Shaping a minibinder for a DUF192 domain-containing protein

A tryptophan, with its broad indole ring, sits just a few residues from the start of our target, a DUF192 domain-containing protein from Breoghania sp. The sequence shown may be only one domain of that protein.

The target: MEIWLSGVIHMISRRASRTLSAFWLFSAVFALLLMPGSAQQAAQAAEKGGLTIETSTGRHEFEIEFVARAEDRARGLMYRKAVPEGTGMLFDFYREGPVGFWMKNTYVPLDMIFIRENGAVARVEHRTKPLSEKVIPSGVPVRYVLEVVAGTARKLNIQPGDRVVSEFMSAGK

The starting binder, 63 residues long: MLTEKEKAVMELLAAIFVQFYESGGRDEEAFREYGRERMPPMPEYKDLFERMTKLLFKELKKQ

Modelled complex:
């Protein structure tokens, strides 16, 4: 416990010295985003729509289910018997930051594509283990996660830095 | 003794806390809400989450 606590405090100290000039910009944007968004918990039923990933191999179109409510995100693709190629689920966490995922109750192996608020792919977790309760962290701050059937990211050469565009993403308008 | 899963939960929570703090967040209850939305729902680790949160904010008060 104390070793972990010292590590966290050390990380804050190191980052604080780097953020002096940028801190004002983040604070202003953060304050605007902190206006009462909790009232926007009004349920959006899972919506279906398009998503495009621009990679070195071209443009790849997907039909995705969009989920943004906490309970819909928690369920995700649990219990699904199949996730067809060219389909997937896009998760929105409303704010860029660290997130954790897992494969609890999830039978289909997946690729998890972690996406920054600006639509850039930040990280790809390839071929997750079905039913695993191991936490898969985003590793870096992200706003969106796209889950697709395992093998998709390798087949299409989806890499960090690739651009994701969807009507459900702010930067994709 | 901490299991591997508990260590992973603590590491994720620490990363979430650092981002919250660097974004100007200082309120312990706001952090609890922020953290719960970014982690898989893990009722078996509720006590760990709570203890970690209390220790983080207790340590910050010493600074």
């Amino acid at each position: 416990m104390e070793i972990w606590l010292s590590g966290v405090i050390h990380m804050i100290s190191r980052r604080a010295s780097r953020t002096l000039s940028a801190f004002w910009l983040f604070s202003a944007v953060f304050a605007l985003l902190l206006m009462p968004g909790s009232a926007q918990q009004a349920a959006q039923a899972a919506e279906k729509g398009g998503l495009t990933i621009e990679t070195s191999t071209g443009r790849h179109e997907f039909e995705i289910e969009f989920v943004a409510r906490a309970e819909d995100r928690a369920r995700g693709l649990m219990y699904r018997k199949a996730v067809p190629e060219g389909t997937g689920m896009l998760f929105d966490f409303y704010r860029e930051g660290p997130v954790g995922f897992w494969m609890k109750n999830t039978y289909v192996p997946l690729d998890m594509i972690f996406i920054r608020e600006n639509g850039a792919v930040a990280r790809v977790e390839h071929r997750t283990k079905p039913l695993s309760e191991k936490v898969i962290p985003s590793g870096v701050p992200v706003r969106y996660v796209l889950e697709v059937v395992a093998g998709t990211a390798r087949k299409l050469n989806i890499q960090p830095g690739d651009r994701v565009v969807s009507e459900f993403m702010s930067a994709g308008k | 003794m901490l299991t591997e899963k508990e260590k992973a939960v603590m590491e994720l929570l620490a990363a979430i806390f650092v981002q919250f703090y660097e974004s100007g967040g200082r309120d312990e209850e706001a952090f609890r809400e922020y953290g719960r939305e970014r982690m898989p729902p893990m009722p078996e680790y509720k006590d760990l989450f709570e203890r970690m949160t209390k220790l983080l904010f207790k340590e910050l008060k010493k600074q």

Every structure and outcome here comes from computation, with nothing measured in the laboratory. Each step mutates the running best, which at first is the starting design.

We begin with Y21F/S23A/E44N/E59I, two mutations in the binder's first helix and two in its third. The starting design has no reliable placement on the target, so the old residues have no known partners. Predicted affinity is lower. The variant finds no convincing position either, leaving no contacts to explain the loss, and we keep the start.

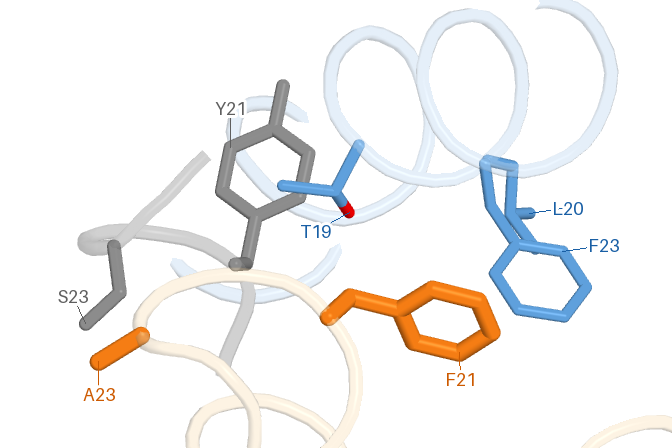
Y21F and S23A in an overlay near target T19, L20 and F23, with old side chains in gray, new ones in orange and target residues in blue. Each close-up shows one of several predicted models, with close polar atoms joined by dashes; the discussion ignores those that don't recur across predictions.

Next comes A15S/E22A, both in the first helix and again with no known partners. Predicted affinity is about the same. In the variant, binder S15 rests against target P98, while binder A22 has no consistent contact. The start remains the running best.

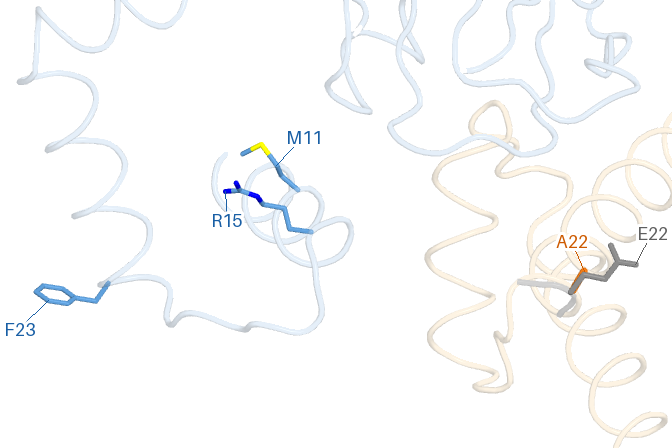
E22A with target M11, R15 and F23.

K5N changes a single lysine early in the first helix, whose contacts are likewise undefined. The predicted effect is large and positive. Binder N5 hydrogen-bonds to the backbone of target E133 and V135 and lies against target K134. A short, neutral amide probably suits this loop because it can pair with exposed main chain, whereas lysine is long, flexible and would bring positive charge close to the target's own lysine. K5N is carried forward.

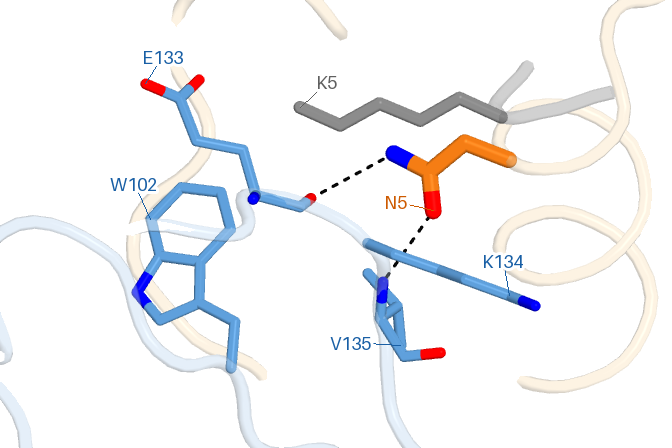
K5N with target W102, E133, K134 and V135.

Now consider V18I, in the first helix, where the valine sits against target M11 and I12. It is expected to make little difference. The isoleucine also reaches target R15, and binder S23 picks up a hydrogen bond to target R95. There seems to be room for the extra carbon, but no evident reward, so we leave it out.

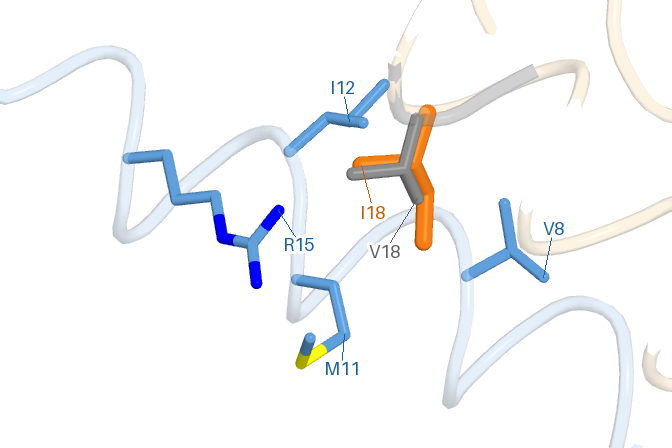
V18I with target V8, M11, I12 and R15.

The next step combines I16V/V18I/S23L/M42L. Binder I16 rests on target P98, V18 on target M11 and I12, S23 grazes target F26 and R95, and the loop residue M42 covers target W102 and V135. This variant is predicted to bind much more weakly. Positions 16, 18 and 42 keep their partners, and binder L23 leans on target R95. A few contacts appear elsewhere, but binder Y21 leaves target A16, and binder R38 loses its hydrogen bond to the backbone of target G97. That loosening may matter, though we cannot blame one mutation. The set is dropped.

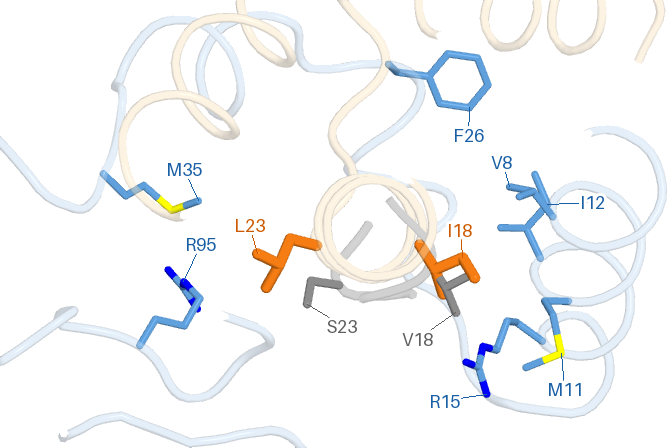
V18I and S23L with target M11, I12, R15, F26 and R95.

In the third helix, L55K puts a charge in place of a leucine that touches target M1 and L5. The predicted effect is neutral. The lysine retains target M1, perhaps through its hydrocarbon stem, but gives up L5. Elsewhere, binder F20 meets target W24 and binder Y21 leaves target A16. We stay with leucine.

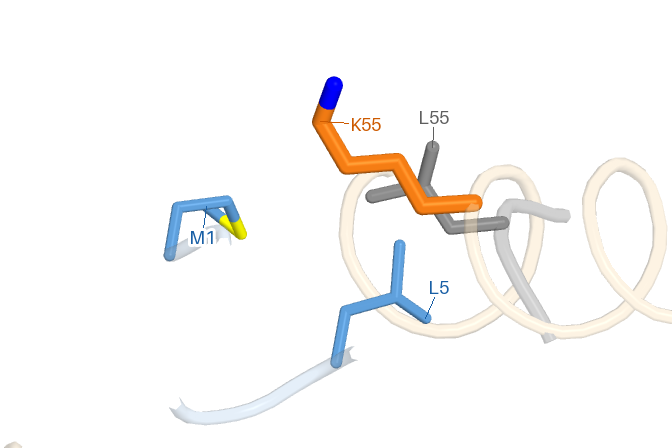
L55K with target M1 and L5.

M10S/G24V alters the first helix and the loop after it. Binder M10 lies against target M1 and W4, the tryptophan we opened with, and its backbone hydrogen-bonds to W4. The backbone of binder G24 bonds to target S27. The pair is expected to hurt badly, and the binder no longer settles into a reliable position. Serine may be too small to cover the indole, or valine may strain a turn that glycine makes easily. Neither is kept.

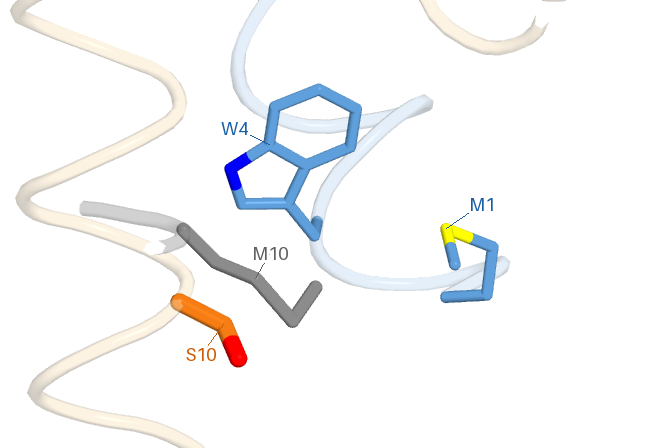
M10S in an overlay with target M1 and W4.

R26K exchanges positive side chains at a binder loop position that only brushes target S27. Predicted affinity is essentially unchanged. The lysine has no lasting partner, and binder Y21 again leaves target A16. Position 26 looks peripheral, and the arginine stays.

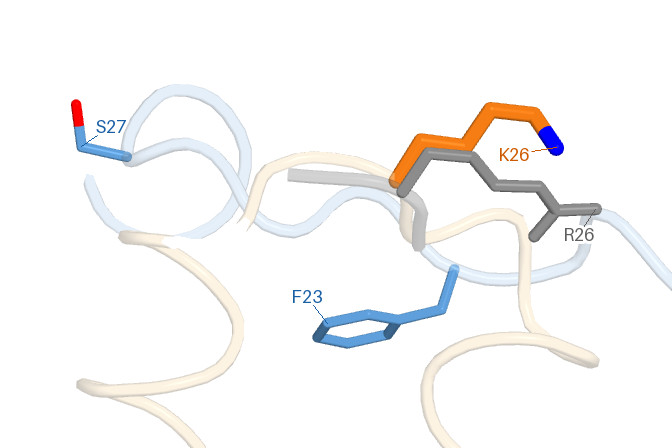
R26K with target F23 and S27.

E11T/R26E reverses that same charge and also replaces a first-helix glutamate that skims target W4. Again, little change in binding is predicted. Binder T11 still only skims the ring, E26 finds no regular partner, and Q63 gains a contact with target S13. Charge seems to matter little at these edges. The running best still carries K5N alone.

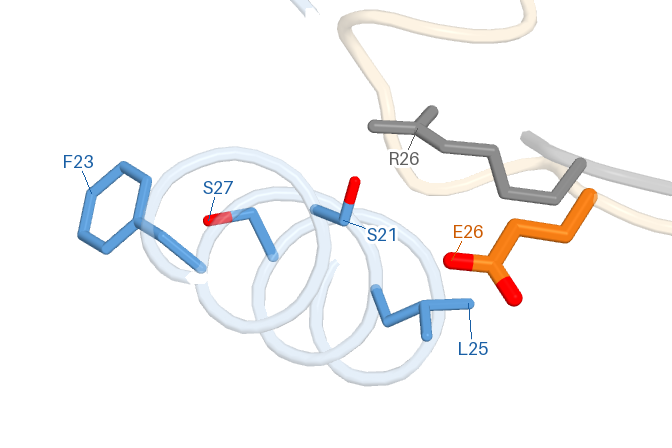
R26E with target S21, F23, L25 and S27.

Now we try L2Y/A14G/Q19N. Binder L2, near the chain's start, has no stable contact. In the first helix, A14 sits on target W4, while Q19 touches target P98 and hydrogen-bonds to the backbone of target E96. The variant is predicted to bind more tightly. Binder Y2 just reaches target M1, G14 lightly touches target W4 and V8, and N19 keeps target P98 without the hydrogen bond. These thinner contacts do not explain the gain, although smaller residues might let the helix sit more comfortably. All three go forward.

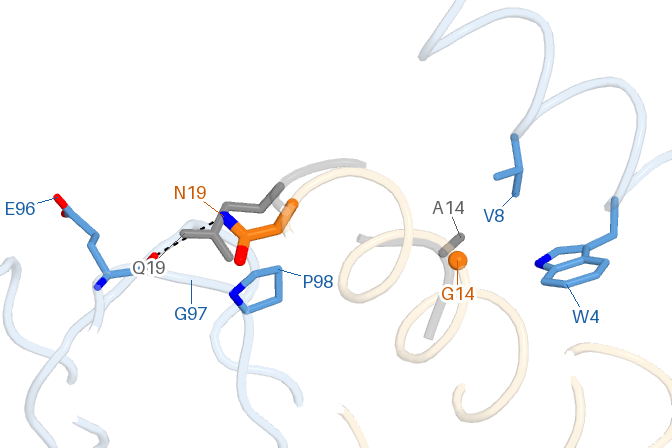
Q19N and A14G with target W4, V8, E96, G97 and P98.

M10F/M42F replaces two binder methionines with aromatic rings, the first lying on target M1 and W4, the second on target W102 and V135. The predicted effect is negative. Binder F10 preserves the old contacts, F42 keeps target W102 but loses V135, and binder L13 now touches target W4. Rigid rings may fit around these tryptophans less well than flexible methionine, though the two mutations are not tested apart. Both methionines stay.

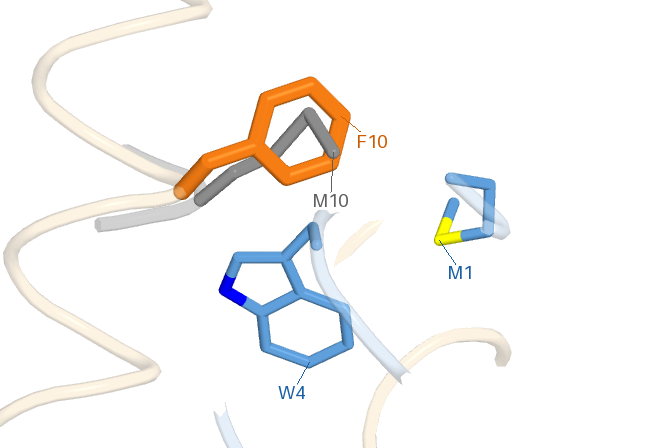
M10F with target M1 and W4.

V18I returns in V18I/D47P. The valine still rests on target M11 and I12, and binder D47, in the third helix, has no regular partner. Predicted affinity is higher. Binder I18 extends to target V8, filling more of that hydrophobic surface, while P47 stays off the interface. Since V18I alone was neutral in an earlier background, the gain could come from the proline's effect on the fold, from the changed surroundings, or from both. We keep the pair.

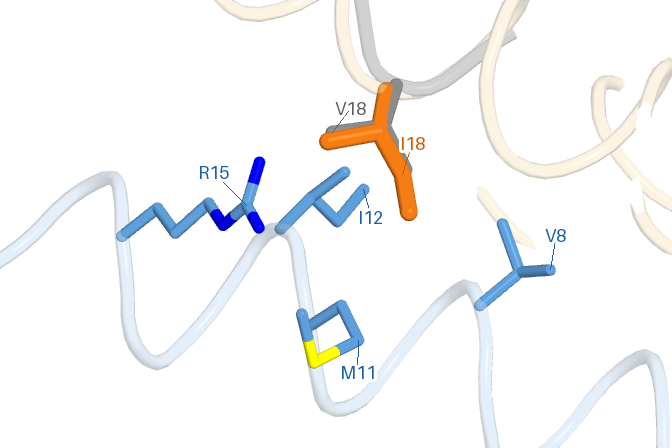
V18I with target V8, M11, I12 and R15.

V9I/E11K/A30K/F49I spans all three helices. Binder V9 touches target V135, E11 grazes target W4, A30 sits on target F30, and F49 has no consistent contact. Together they are expected to help. Binder I9 and K11 keep the same partners, K30 and I49 hold none, and binder M42 lets go of target V135. The larger isoleucine may cover that valine better, but the contacts offer no clear explanation. This becomes the running best.

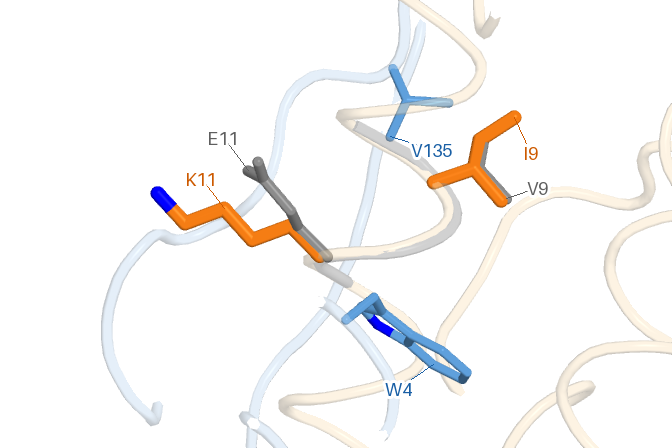
V9I and E11K with target W4 and V135.

Next is N19V/Y21L/E37H. Binder N19 lies against target P98 and Y21 against target I12, while E37, in the second helix, holds target R73 through a salt bridge and a backbone hydrogen bond. Predicted affinity is far lower, and no dependable placement remains. A mostly neutral histidine cannot replace that salt bridge, which is one plausible cause, though the two first-helix changes may contribute. We discard all three.

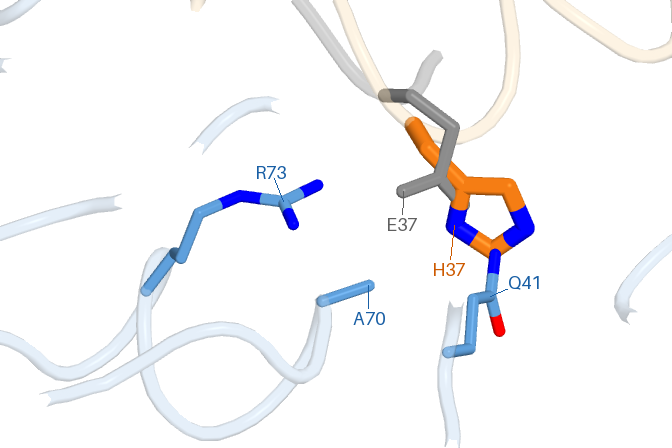
E37H in an overlay with target Q41, A70 and R73.

K11R/G14R/A15E/I18M runs along the first helix. Binder K11 brushes target W4, G14 brushes target W4 and V8, A15 rests on target P98, and I18 spans target V8, M11, I12 and R15. The predicted effect is strongly negative, and the model cannot place the binder with confidence. Long, charged side chains at 14 and 15 probably crowd a face where only small residues have fitted. The running best is unchanged.

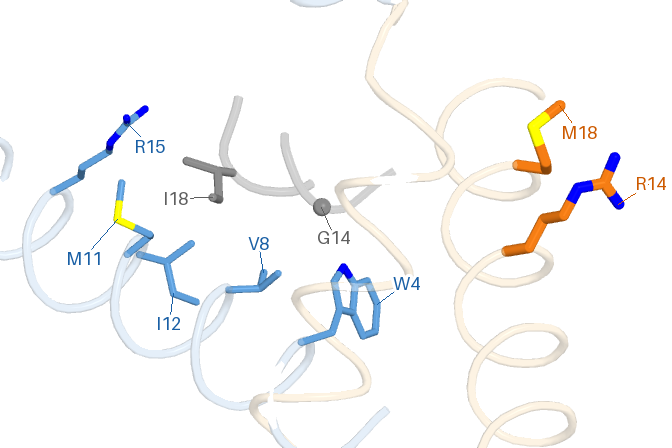
I18M and G14R in an overlay with target W4, V8, M11, I12 and R15.

In the third helix we try E44K/L55E. Binder E44 sits near the like charge of target E133, and L55 touches target M1 and L5. The variant is predicted to bind about as well as before. Binder K44 forms no lasting contact, and E55 retains only target L5. Relief of repulsion might offset lost packing, or both positions may simply be tolerant. Neither mutation is adopted.

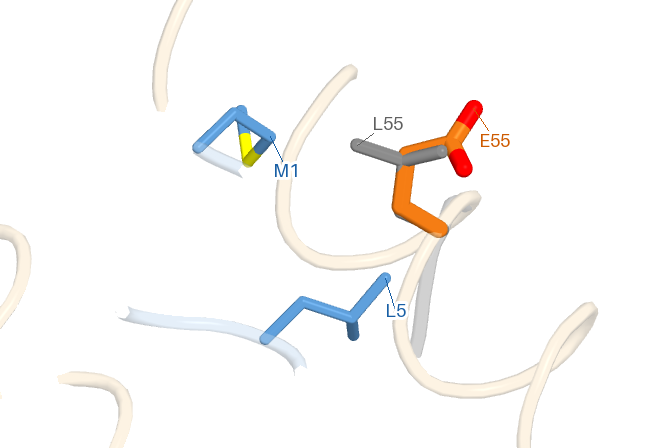
L55E with target M1 and L5.

N5Y/E22D/E37L/P40F changes the asparagine bonded to the backbone of target E133 and V135, the glutamates paired with target R15 and R73, and a loop proline nestled against target G100, F101 and W102. It is expected to hurt a great deal, and the complex loses its defined arrangement. Tyrosine lacks the short amide, aspartate has less reach, leucine has no charge and phenylalanine adds bulk, so any of them could be responsible. The set is dropped.

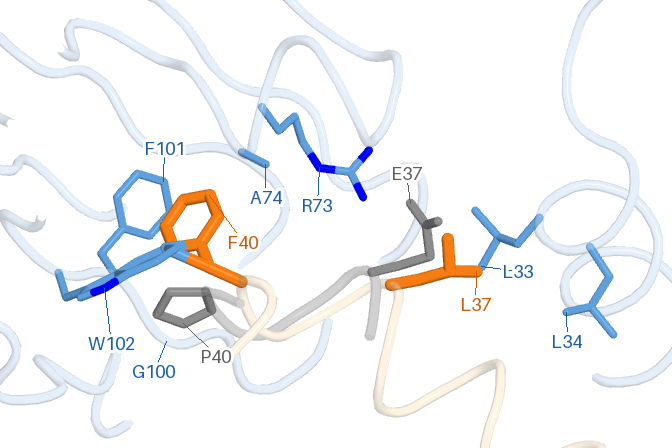
P40F and E37L in an overlay with target R73, A74, G100, F101 and W102.

The best design overall therefore carries L2Y/K5N/V9I/E11K/A14G/V18I/Q19N/A30K/D47P/F49I. It is predicted to bind much more tightly than the start, with a confidently modelled interface.

Its sequence: MYTENEKAIMKLLGAIFINFYESGGRDEEKFREYGRERMPPMPEYKPLIERMTKLLFKELKKQ

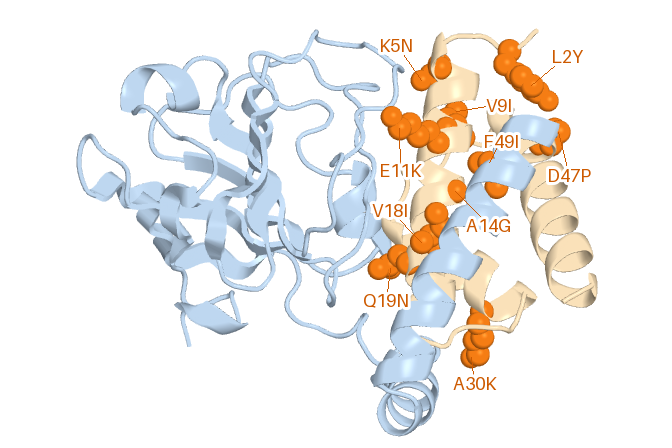
The whole final complex, with the target in pale blue, the binder in pale orange and side chains that differ from the start as orange spheres.

So what does this target want? The predictions most clearly favor asparagine at binder position 5, where a short amide bonds to the backbone of target E133 and V135. They also favor hydrophobic cover for the target's N-terminal helix, from M1 and W4 through I12, supplied by binder M10, F17, I18, Y21, M52 and L56.

Along the target loop from R95 to W102, the favored design places binder A15, I16 and N19 against P98, binder P40 and M42 against W102, and binder R38 where it can make backbone hydrogen bonds. Binder glutamates at 22 and 37 pair with target R15 and R73, although the neutral step containing E22A, before the binder had a reliable position, leaves the need for the first uncertain.

Binder positions 11, 26 and 55 appear tolerant. The predictions argue against long, charged residues at 14 and 15, serine or phenylalanine at 10, bulky rings at 5, 40 and 42, and loss of the acid at 37. Each of those warnings comes from mutations made in groups, so each remains an inference.